# Fitting a nanobody to a Rieske protein

A lone arginine stands on a strand of this site, in the company of aspartates, histidines, leucines and a tryptophan. The target was a bacterial Rieske (2Fe-2S) protein, and the binder a 118-residue nanobody, numbered sequentially rather than by an antibody scheme. All structures here were computed, and the binding outcomes were calculated from them, not measured.

Target sequence: MAAKAGELPPNSGKIFAFEGKPAIVLRTPEGEVRAFTAVCTHLACTVQYRADLQHIWCACHDGHYDLHGQVLSGPPPRPLVEYKVTLKGEDVIVSRA

Starting nanobody: QVKLEESGGGLVQAGGSLRLSCAASGRTFSITVTGWFRQTPGKERELVAAIILSSGYTHYADSVKGRFTISRDNAKSTVYLQMNSLKPEDTAVYYCAALTRGGEWDYWGPGTQVTVSS

Backbone model:
Amino acid sequence: MAAKAGELPPNSGKIFAFEGKPAIVLRTPEGEVRAFTAVCTHLACTVQYRADLQHIWCACHDGHYDLHGQVLSGPPPRPLVEYKVTLKGEDVIVSRA
Amino acid sequence: QVKLEESGGGLVQAGGSLRLSCAASGRTFSITVTGWFRQTPGKERELVAAIILSSGYTHYADSVKGRFTISRDNAKSTVYLQMNSLKPEDTAVYYCAALTRGGEWDYWGPGTQVTVSS
Repeated sequence: MAAKAGELPPNSGKIFAFEGKPAIVLRTPEGEVRAFTAVCTHLACTVQYRADLQHIWCACHDGHYDLHGQVLSGPPPRPLVEYKVTLKGEDVIVSRA
Repeated sequence: QVKLEESGGGLVQAGGSLRLSCAASGRTFSITVTGWFRQTPGKERELVAAIILSSGYTHYADSVKGRFTISRDNAKSTVYLQMNSLKPEDTAVYYCAALTRGGEWDYWGPGTQVTVSS
């Protein structure tokens, strides 16, 4: 379980542990819930959600990803791996796609 | 260590246009994103547009999409906000701000008043 549904208002994101590594679960401004690895594809720093810019940011070398995990800017060489999201009652469940 | 100066504000009729400029000086290589915020009295500053300086990727608040365009000229260390189809609700003090690797909007200009008359 990555989060409770009530812990993810629109335009927010949360870091959780998935299979021993950081993962991010987010709800877009439009309300869609998505999940990705939180391991930046450049040098493995942990990314974070930026509500002000409405995208995913790696602070270590200023990597920017969109809400589909695609690289917008900076040194990351490839997209964030996306995980499957299943809503089970109030639980947000993340698994490999 | 970074100084930001806005220009281009003023009074304009509804439906009109203004172009704001944000000139950066000092350690401009440290800036990763430049944004335009606006603030009306009694409200929090809101981000209206931002541009990632390295790639040119842009972000806009819903309230200004299709009317405002942010752009940059990295050689001049200057970012622009073209504001078209202005509405009275766009009346605000507009601030240029810089985001650096620390992830905070650490540098702010003094602000420029934009007033849109009906």

In the starting model, CDR1 rested on target Asp62, CDR2 lay along target Leu53, Gln54, His64, Leu72 and Ser73, and CDR3 reached target Arg50 and Asp52. Each candidate was made from, and compared with, the best design so far, called the parent sequence. Residues belong to the binder unless marked as the target's.

## Candidate 1

The edits were p.Tyr57Ile and p.His59Tyr in CDR2, with p.Gly103Arg in CDR3. Tyr57 had leaned on target Leu72, His59 on target Leu53 and Gln54, and the Gly103 backbone had hydrogen-bonded to target Arg50. This was a poorer predicted binder. It gave no reliable docking arrangement, so no single edit could be blamed.

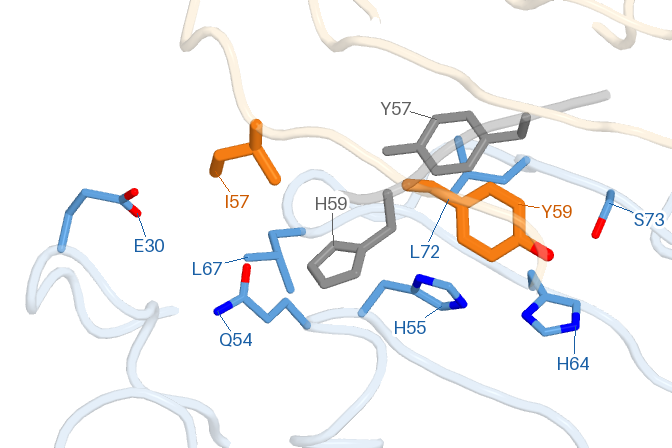
The edits p.His59Tyr and p.Tyr57Ile near target Gln54, His55 and Leu72, with old side chains gray, new ones orange and target residues blue. Dashes in these pictures mark polar contacts in a single prediction; some don't hold up in repeat predictions, and the text doesn't count them.

## Candidate 2

Here p.Ala50Tyr and p.Ser54Arg in CDR2 joined p.Gly103Lys. Ala50 had only grazed target Leu53, Ser54 had hydrogen-bonded to target Ser73, and Gly103 had held target Arg50 through its backbone. The candidate was predicted to bind far better and became the parent sequence.

Tyr50 lay against target Leu53 and His55, hydrogen-bonding to the leucine's backbone and to the histidine. Arg54 made only glancing contact, and Lys103 kept the backbone bond. A ring tipped with a hydroxyl plausibly suited this half-greasy, half-polar patch, though the edits were not separated.

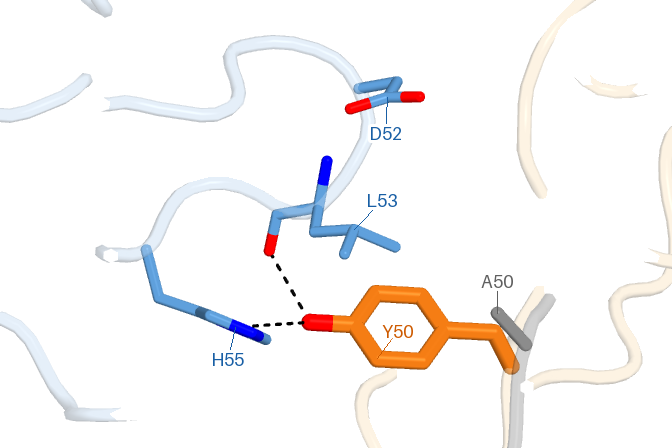
The edit p.Ala50Tyr beside target Asp52, Leu53 and His55.

## Candidate 3

In CDR1, p.Thr32Ser took a methyl group from a residue that had rested against target Asp62. The edit was predicted to be beneficial and was carried forward. Ser32 now hydrogen-bonded to that aspartate, and Arg101 gained a bond to the backbone of target Cys60. The smaller side chain may have let the hydroxyl turn toward the carboxylate.

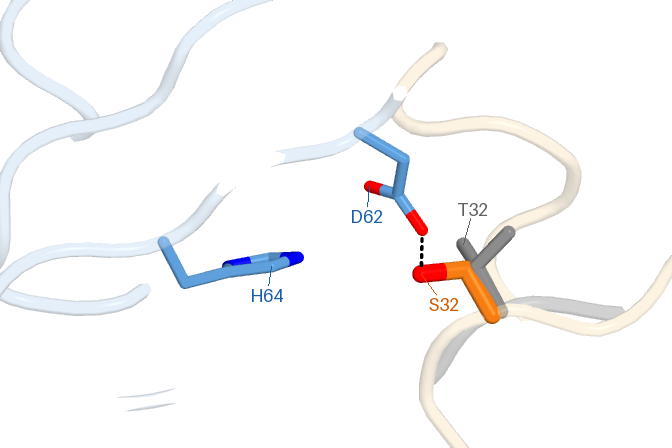
The edit p.Thr32Ser beside target Asp62 and His64.

## Candidate 4

Two reversions, p.Ser32Thr and p.Tyr50Ala, came with p.Thr100Val in CDR3. Ser32 had bonded to target Asp62 and Tyr50 to target Leu53 and His55, while Thr100 had no consistent partner. Together they were predicted to weaken binding greatly. The complex could not be modelled with confidence, and giving up the contacts of both reverted residues was a likely cause.

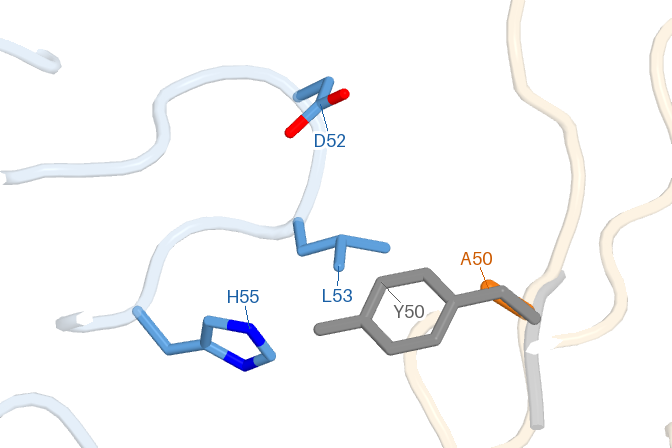
The edit p.Tyr50Ala near target Asp52, Leu53 and His55.

## Candidate 5

On its own, p.Tyr50Lys replaced the ring lying against target Leu53 and His55 with a flexible, positively charged chain. The result was a much poorer predicted binder, with no dependable pose. Lysine presumably could neither cover the leucine as the ring had nor reproduce the hydroxyl's bonding.

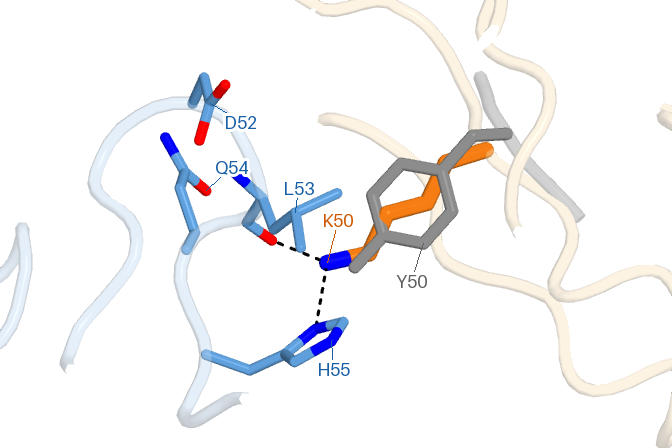
The edit p.Tyr50Lys among target Asp52, Leu53, Gln54 and His55.

## Candidate 6

The opposite charge came with p.Tyr50Asp, again in place of the contacts with target Leu53 and His55. This was expected to hurt badly, and the docking was uncertain. With both charges faring poorly, the likely lesson was that this patch disfavored trading a neutral ring for a charged group.

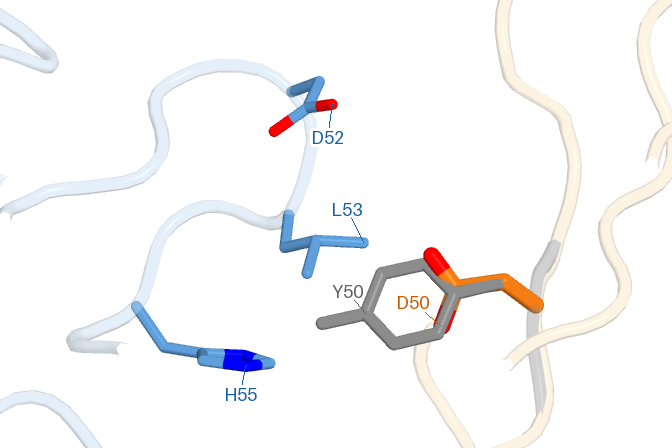
The edit p.Tyr50Asp, overlaid on the parent's pose, near target Asp52, Leu53 and His55.

## Candidate 7

The edit p.Arg54Leu removed an arginine that, in the current parent sequence, hydrogen-bonded to the backbone of target Gly74. It was predicted to be neutral and was not kept. Leu54 just brushed target Ser73 and Gly74, suggesting a peripheral position where the arginine's bond was worth little.

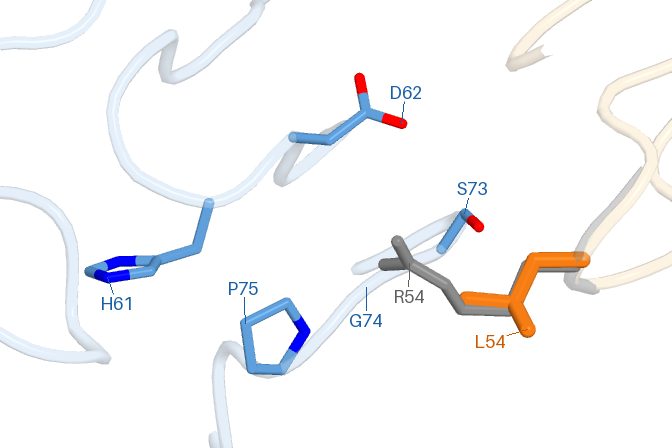
The edit p.Arg54Leu near target Ser73, Gly74 and Pro75.

## Candidate 8

CDR2 received p.Tyr50Trp, p.Ile52Asp and p.Arg54Ser together. Tyr50 had engaged target Leu53 and His55, Ile52 had sat against target His64 and Ser73, and Arg54 had reached the backbone of target Gly74. The candidate was predicted to bind far worse and found no convincing pose. A bulkier ring or a charge in the isoleucine's place could each have been responsible.

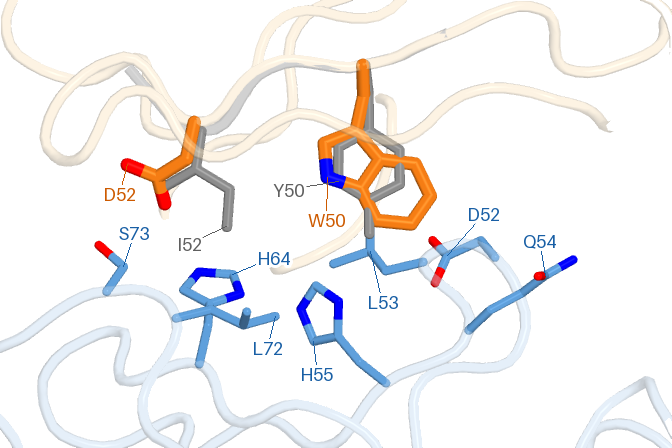
The edits p.Tyr50Trp and p.Ile52Asp, overlaid on the parent's pose, near target Leu53, His55, His64 and Ser73.

## Candidate 9

The reversions p.Ser32Thr and p.Tyr50Ala returned, now with p.Leu99Asp in CDR3. Ser32 had bonded to target Asp62, Tyr50 to target Leu53 and His55, and Leu99 had lain against target Arg50 and Leu53. Predicted binding was about unchanged, so the parent sequence stayed.

The nanobody shifted, bringing framework Leu47 onto target Asp52 and Leu53. Thr32 rested on target Asp62, and Ala50 scarcely reached the target. Asp99 formed a salt bridge with target Arg50, though it also sat near the like charge of target Asp62. Since the same reversions had fared so badly in candidate 4, the bridge and new pose may have compensated for them.

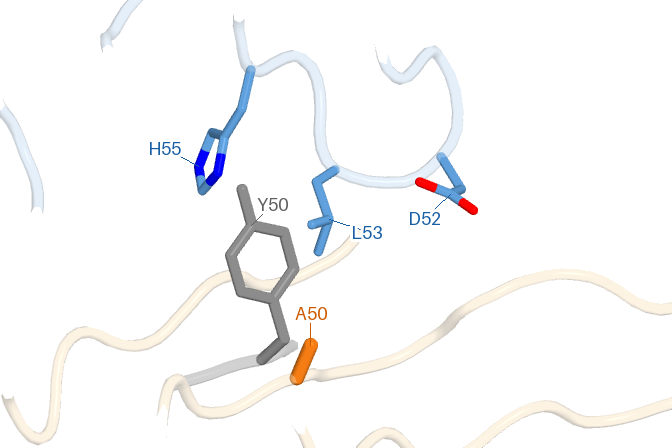
The edit p.Tyr50Ala beside target Asp52, Leu53 and His55.

## Candidate 10

This candidate combined p.Tyr50Lys, p.Tyr57Met and p.Arg101Pro. The tyrosines had covered target Leu53, His55 and Leu72, and Arg101 in CDR3 had bonded to the backbone of target Cys60. The set was predicted to be strongly deleterious, and no trustworthy complex emerged. Lys50 alone had done similar damage, so little could be learned about the other edits.

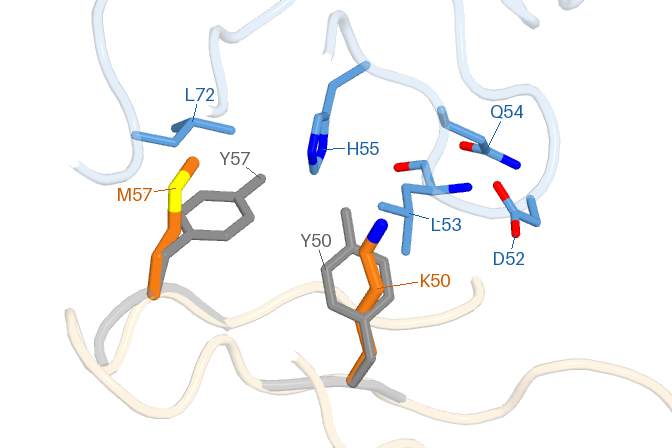
The edits p.Tyr50Lys and p.Tyr57Met, overlaid on the parent's pose, near target Leu53, His55 and Leu72.

## Candidate 11

The edits p.Ser32Ala, p.Tyr50Arg and p.Arg101Tyr touched all three CDRs. The old residues had hydrogen-bonded, respectively, to target Asp62, to target Leu53 and His55, and to target Cys60. They were expected to hurt severely, and the binder's placement was unresolved. Another charge at position 50 fitted the earlier pattern, although its share of the loss was unknown.

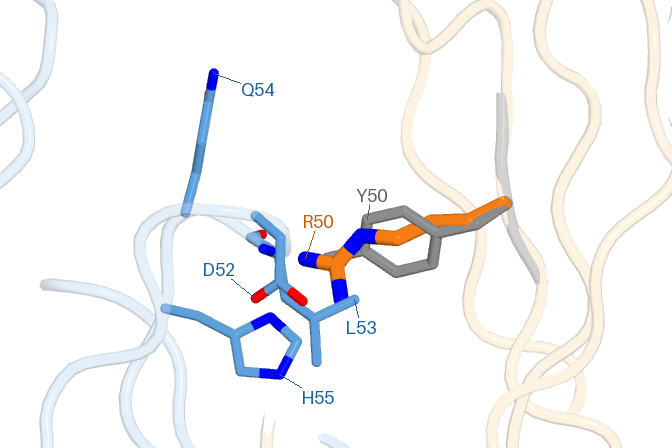
The edit p.Tyr50Arg, overlaid on the parent's pose, near target Asp52, Leu53 and His55.

## Candidate 12

In CDR2, p.Ser55Ala removed the hydroxyl of a residue that had bonded to the backbone of target Leu72 and nestled against target Ser73. Predicted binding stayed about level, and the edit was left behind. Ala55 still met target Ser73, while Arg54 picked up a bond to the backbone of target Asp62. Either the serine's bond mattered little or the new one offset its loss.

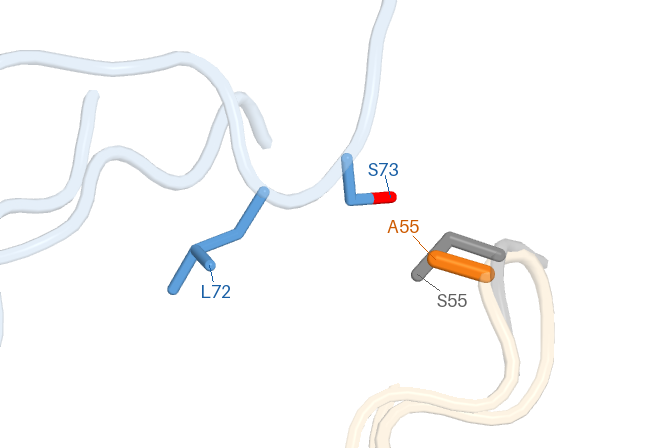
The edit p.Ser55Ala beside target Leu72 and Ser73.

## Candidate 13

With p.Gly102Leu, a side chain was added to a CDR3 glycine whose backbone had hydrogen-bonded to target Arg50. The edit was predicted to weaken binding. Leu102 found no lasting contact, and Arg101 lost its bond to target Cys60, although Lys103 settled against target Trp57. The loop probably relied on glycine's freedom to present its backbone.

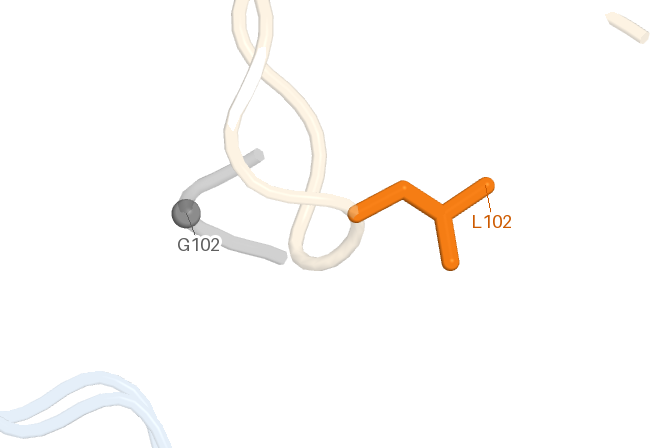
The edit p.Gly102Leu, with the old binder laid onto the new pose and no target residue close enough to be drawn.

## Candidate 14

Next door, p.Lys103Trp changed a residue that had bonded to target Arg50 through its backbone. This made a poorer predicted binder. Yet Trp103 kept that bond and added packing against target Trp57 and Ala59. The contacts did not explain the loss, a reminder that touching more of the target need not help.

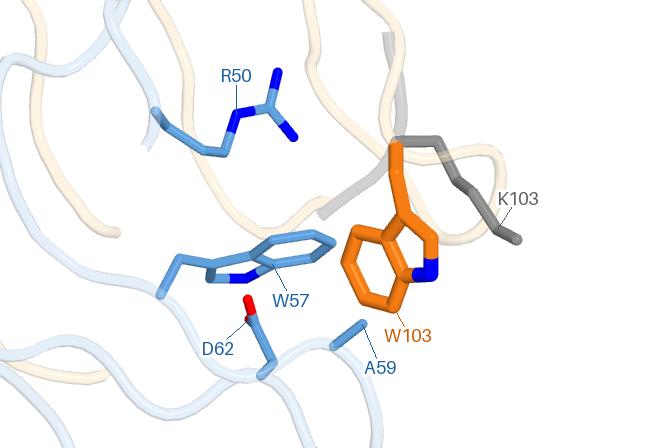
The edit p.Lys103Trp among target Arg50, Trp57, Ala59 and Asp62.

## Candidate 15

The edit p.Ile52Val shortened the CDR2 side chain that had spanned target His64 and Ser73. The candidate was predicted to bind worse. Val52 still met the histidine but no longer the serine, so isoleucine's extra carbon apparently filled useful space.

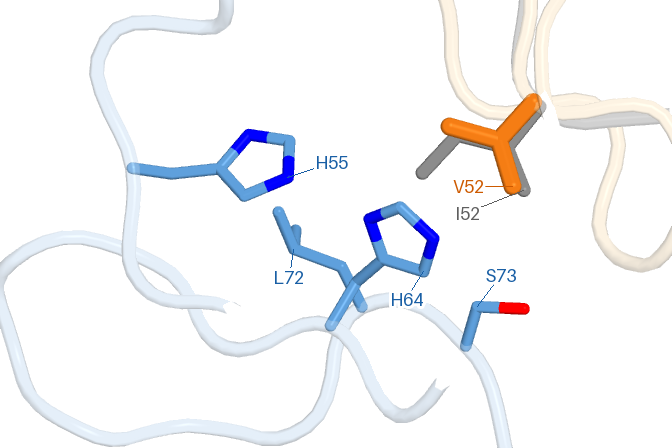
The edit p.Ile52Val near target His55, His64, Leu72 and Ser73.

## Candidate 16

In CDR3, p.Leu99Glu put an acid where leucine had lain against target Arg50 and Leu53. It was predicted to strengthen binding, and this became the parent sequence.

Glu99 formed a salt bridge with target Arg50, which seemingly outweighed its closeness to target Asp52 and echoed candidate 9. Leu47 came against target Asp52, and His59 hydrogen-bonded to target Gln54. Meanwhile Ser32 traded its bond to target Asp62 for simple packing, and Lys103 lost its backbone bond to the arginine.

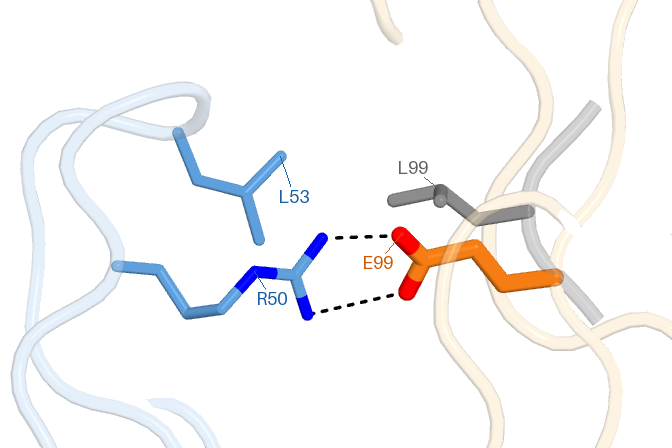
The edit p.Leu99Glu beside target Arg50 and Leu53.

## Candidate 17

The edit p.His59Asp replaced the CDR2 histidine that had both leaned on and hydrogen-bonded to target Gln54. It was predicted to be highly deleterious, leaving no credible pose. Aspartate, shorter and negatively charged, probably could not stand in for the ring against the glutamine.

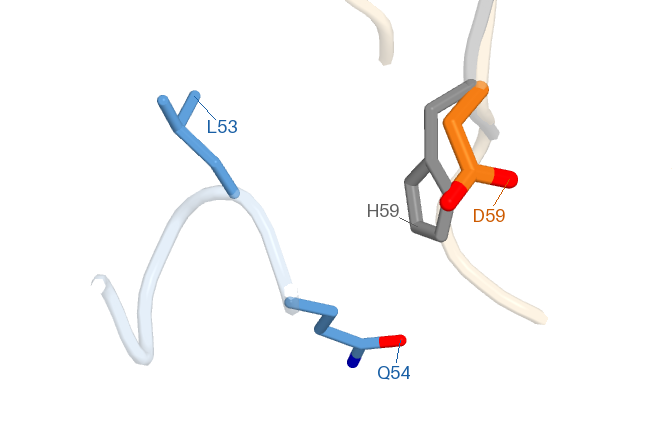
The edit p.His59Asp, overlaid on the parent's pose, near target Leu53 and Gln54.

## Candidate 18

Here p.Ser32Arg and p.Tyr50Asn accompanied p.Glu104Gln in CDR3. Ser32 had touched target Asp62, and Tyr50 target Leu53 and His55. Glu104, though near target Asp52, had salt-bridged to target Arg50, bonded to target Gln48 and lain against target Trp57. The candidate was a far poorer predicted binder and could not be placed reliably. Losing the ring, losing the salt bridge and crowding position 32 were all possible causes.

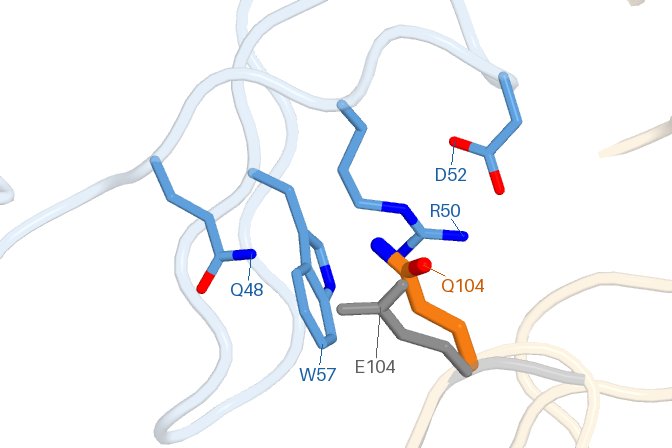
The edit p.Glu104Gln, overlaid on the parent's pose, among target Gln48, Arg50, Asp52 and Trp57.

## Candidate 19

The edits were p.Ser55Arg, p.Gly102Leu and p.Lys103Met. Ser55 had engaged target Leu72 and Ser73, the Gly102 backbone by now bonded to target Asp62, and Lys103 had only skimmed target Trp57. The combination was expected to hurt greatly, and its pose was indeterminate. Leu102 had been unfavorable before, and a long arginine at position 55 may have added to the trouble.

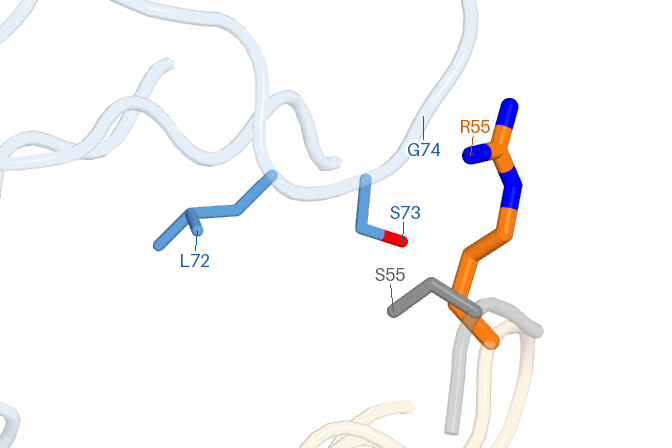
The edit p.Ser55Arg near target Leu72, Ser73 and Gly74.

## The resulting design

The best design was candidate 16, which carried p.Thr32Ser, p.Ala50Tyr, p.Ser54Arg, p.Leu99Glu and p.Gly103Lys. It was predicted to bind far better than the starting nanobody, through a confidently modelled interface.

Final nanobody: QVKLEESGGGLVQAGGSLRLSCAASGRTFSISVTGWFRQTPGKERELVAYIILRSGYTHYADSVKGRFTISRDNAKSTVYLQMNSLKPEDTAVYYCAAETRGKEWDYWGPGTQVTVSS

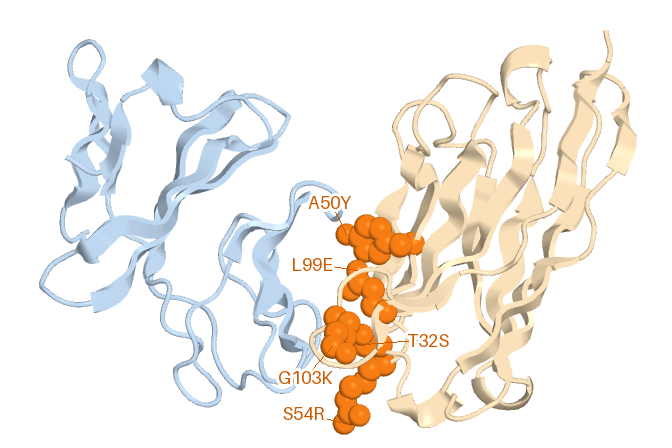
The whole final complex, with the target pale blue, the binder pale orange and the side chains that differ from the start as orange spheres.

## What this target wants from a binder

In CDR2, the predictions favored tyrosine at position 50, packing and hydrogen-bonding against target Leu53 and His55. They preferred isoleucine to valine at 52, against target His64 and Ser73, and histidine to aspartate at 59, against target Gln54. Tyr57 covered target Leu72 but was never changed alone. Position 54 tolerated leucine and position 55 alanine.

In CDR3, they favored an acid facing target Arg50, with glutamate preferred to leucine at 99, and glycine at 102, where the backbone made the contact. Glu104 also paired with the arginine, Arg101 reached target Cys60, His61 and Asp62, and Trp105 met target Asp52 and Leu53, though none was tested in isolation. In CDR1, serine at 32 was preferred to threonine beside target Asp62.

The models argued against a charge at position 50, a shorter side chain at 52, aspartate at 59, and leucine at 102 or tryptophan at 103. Overall, they favored close-fitting, uncharged side chains on the target's leucines and histidines, with negative charge directed at its arginine.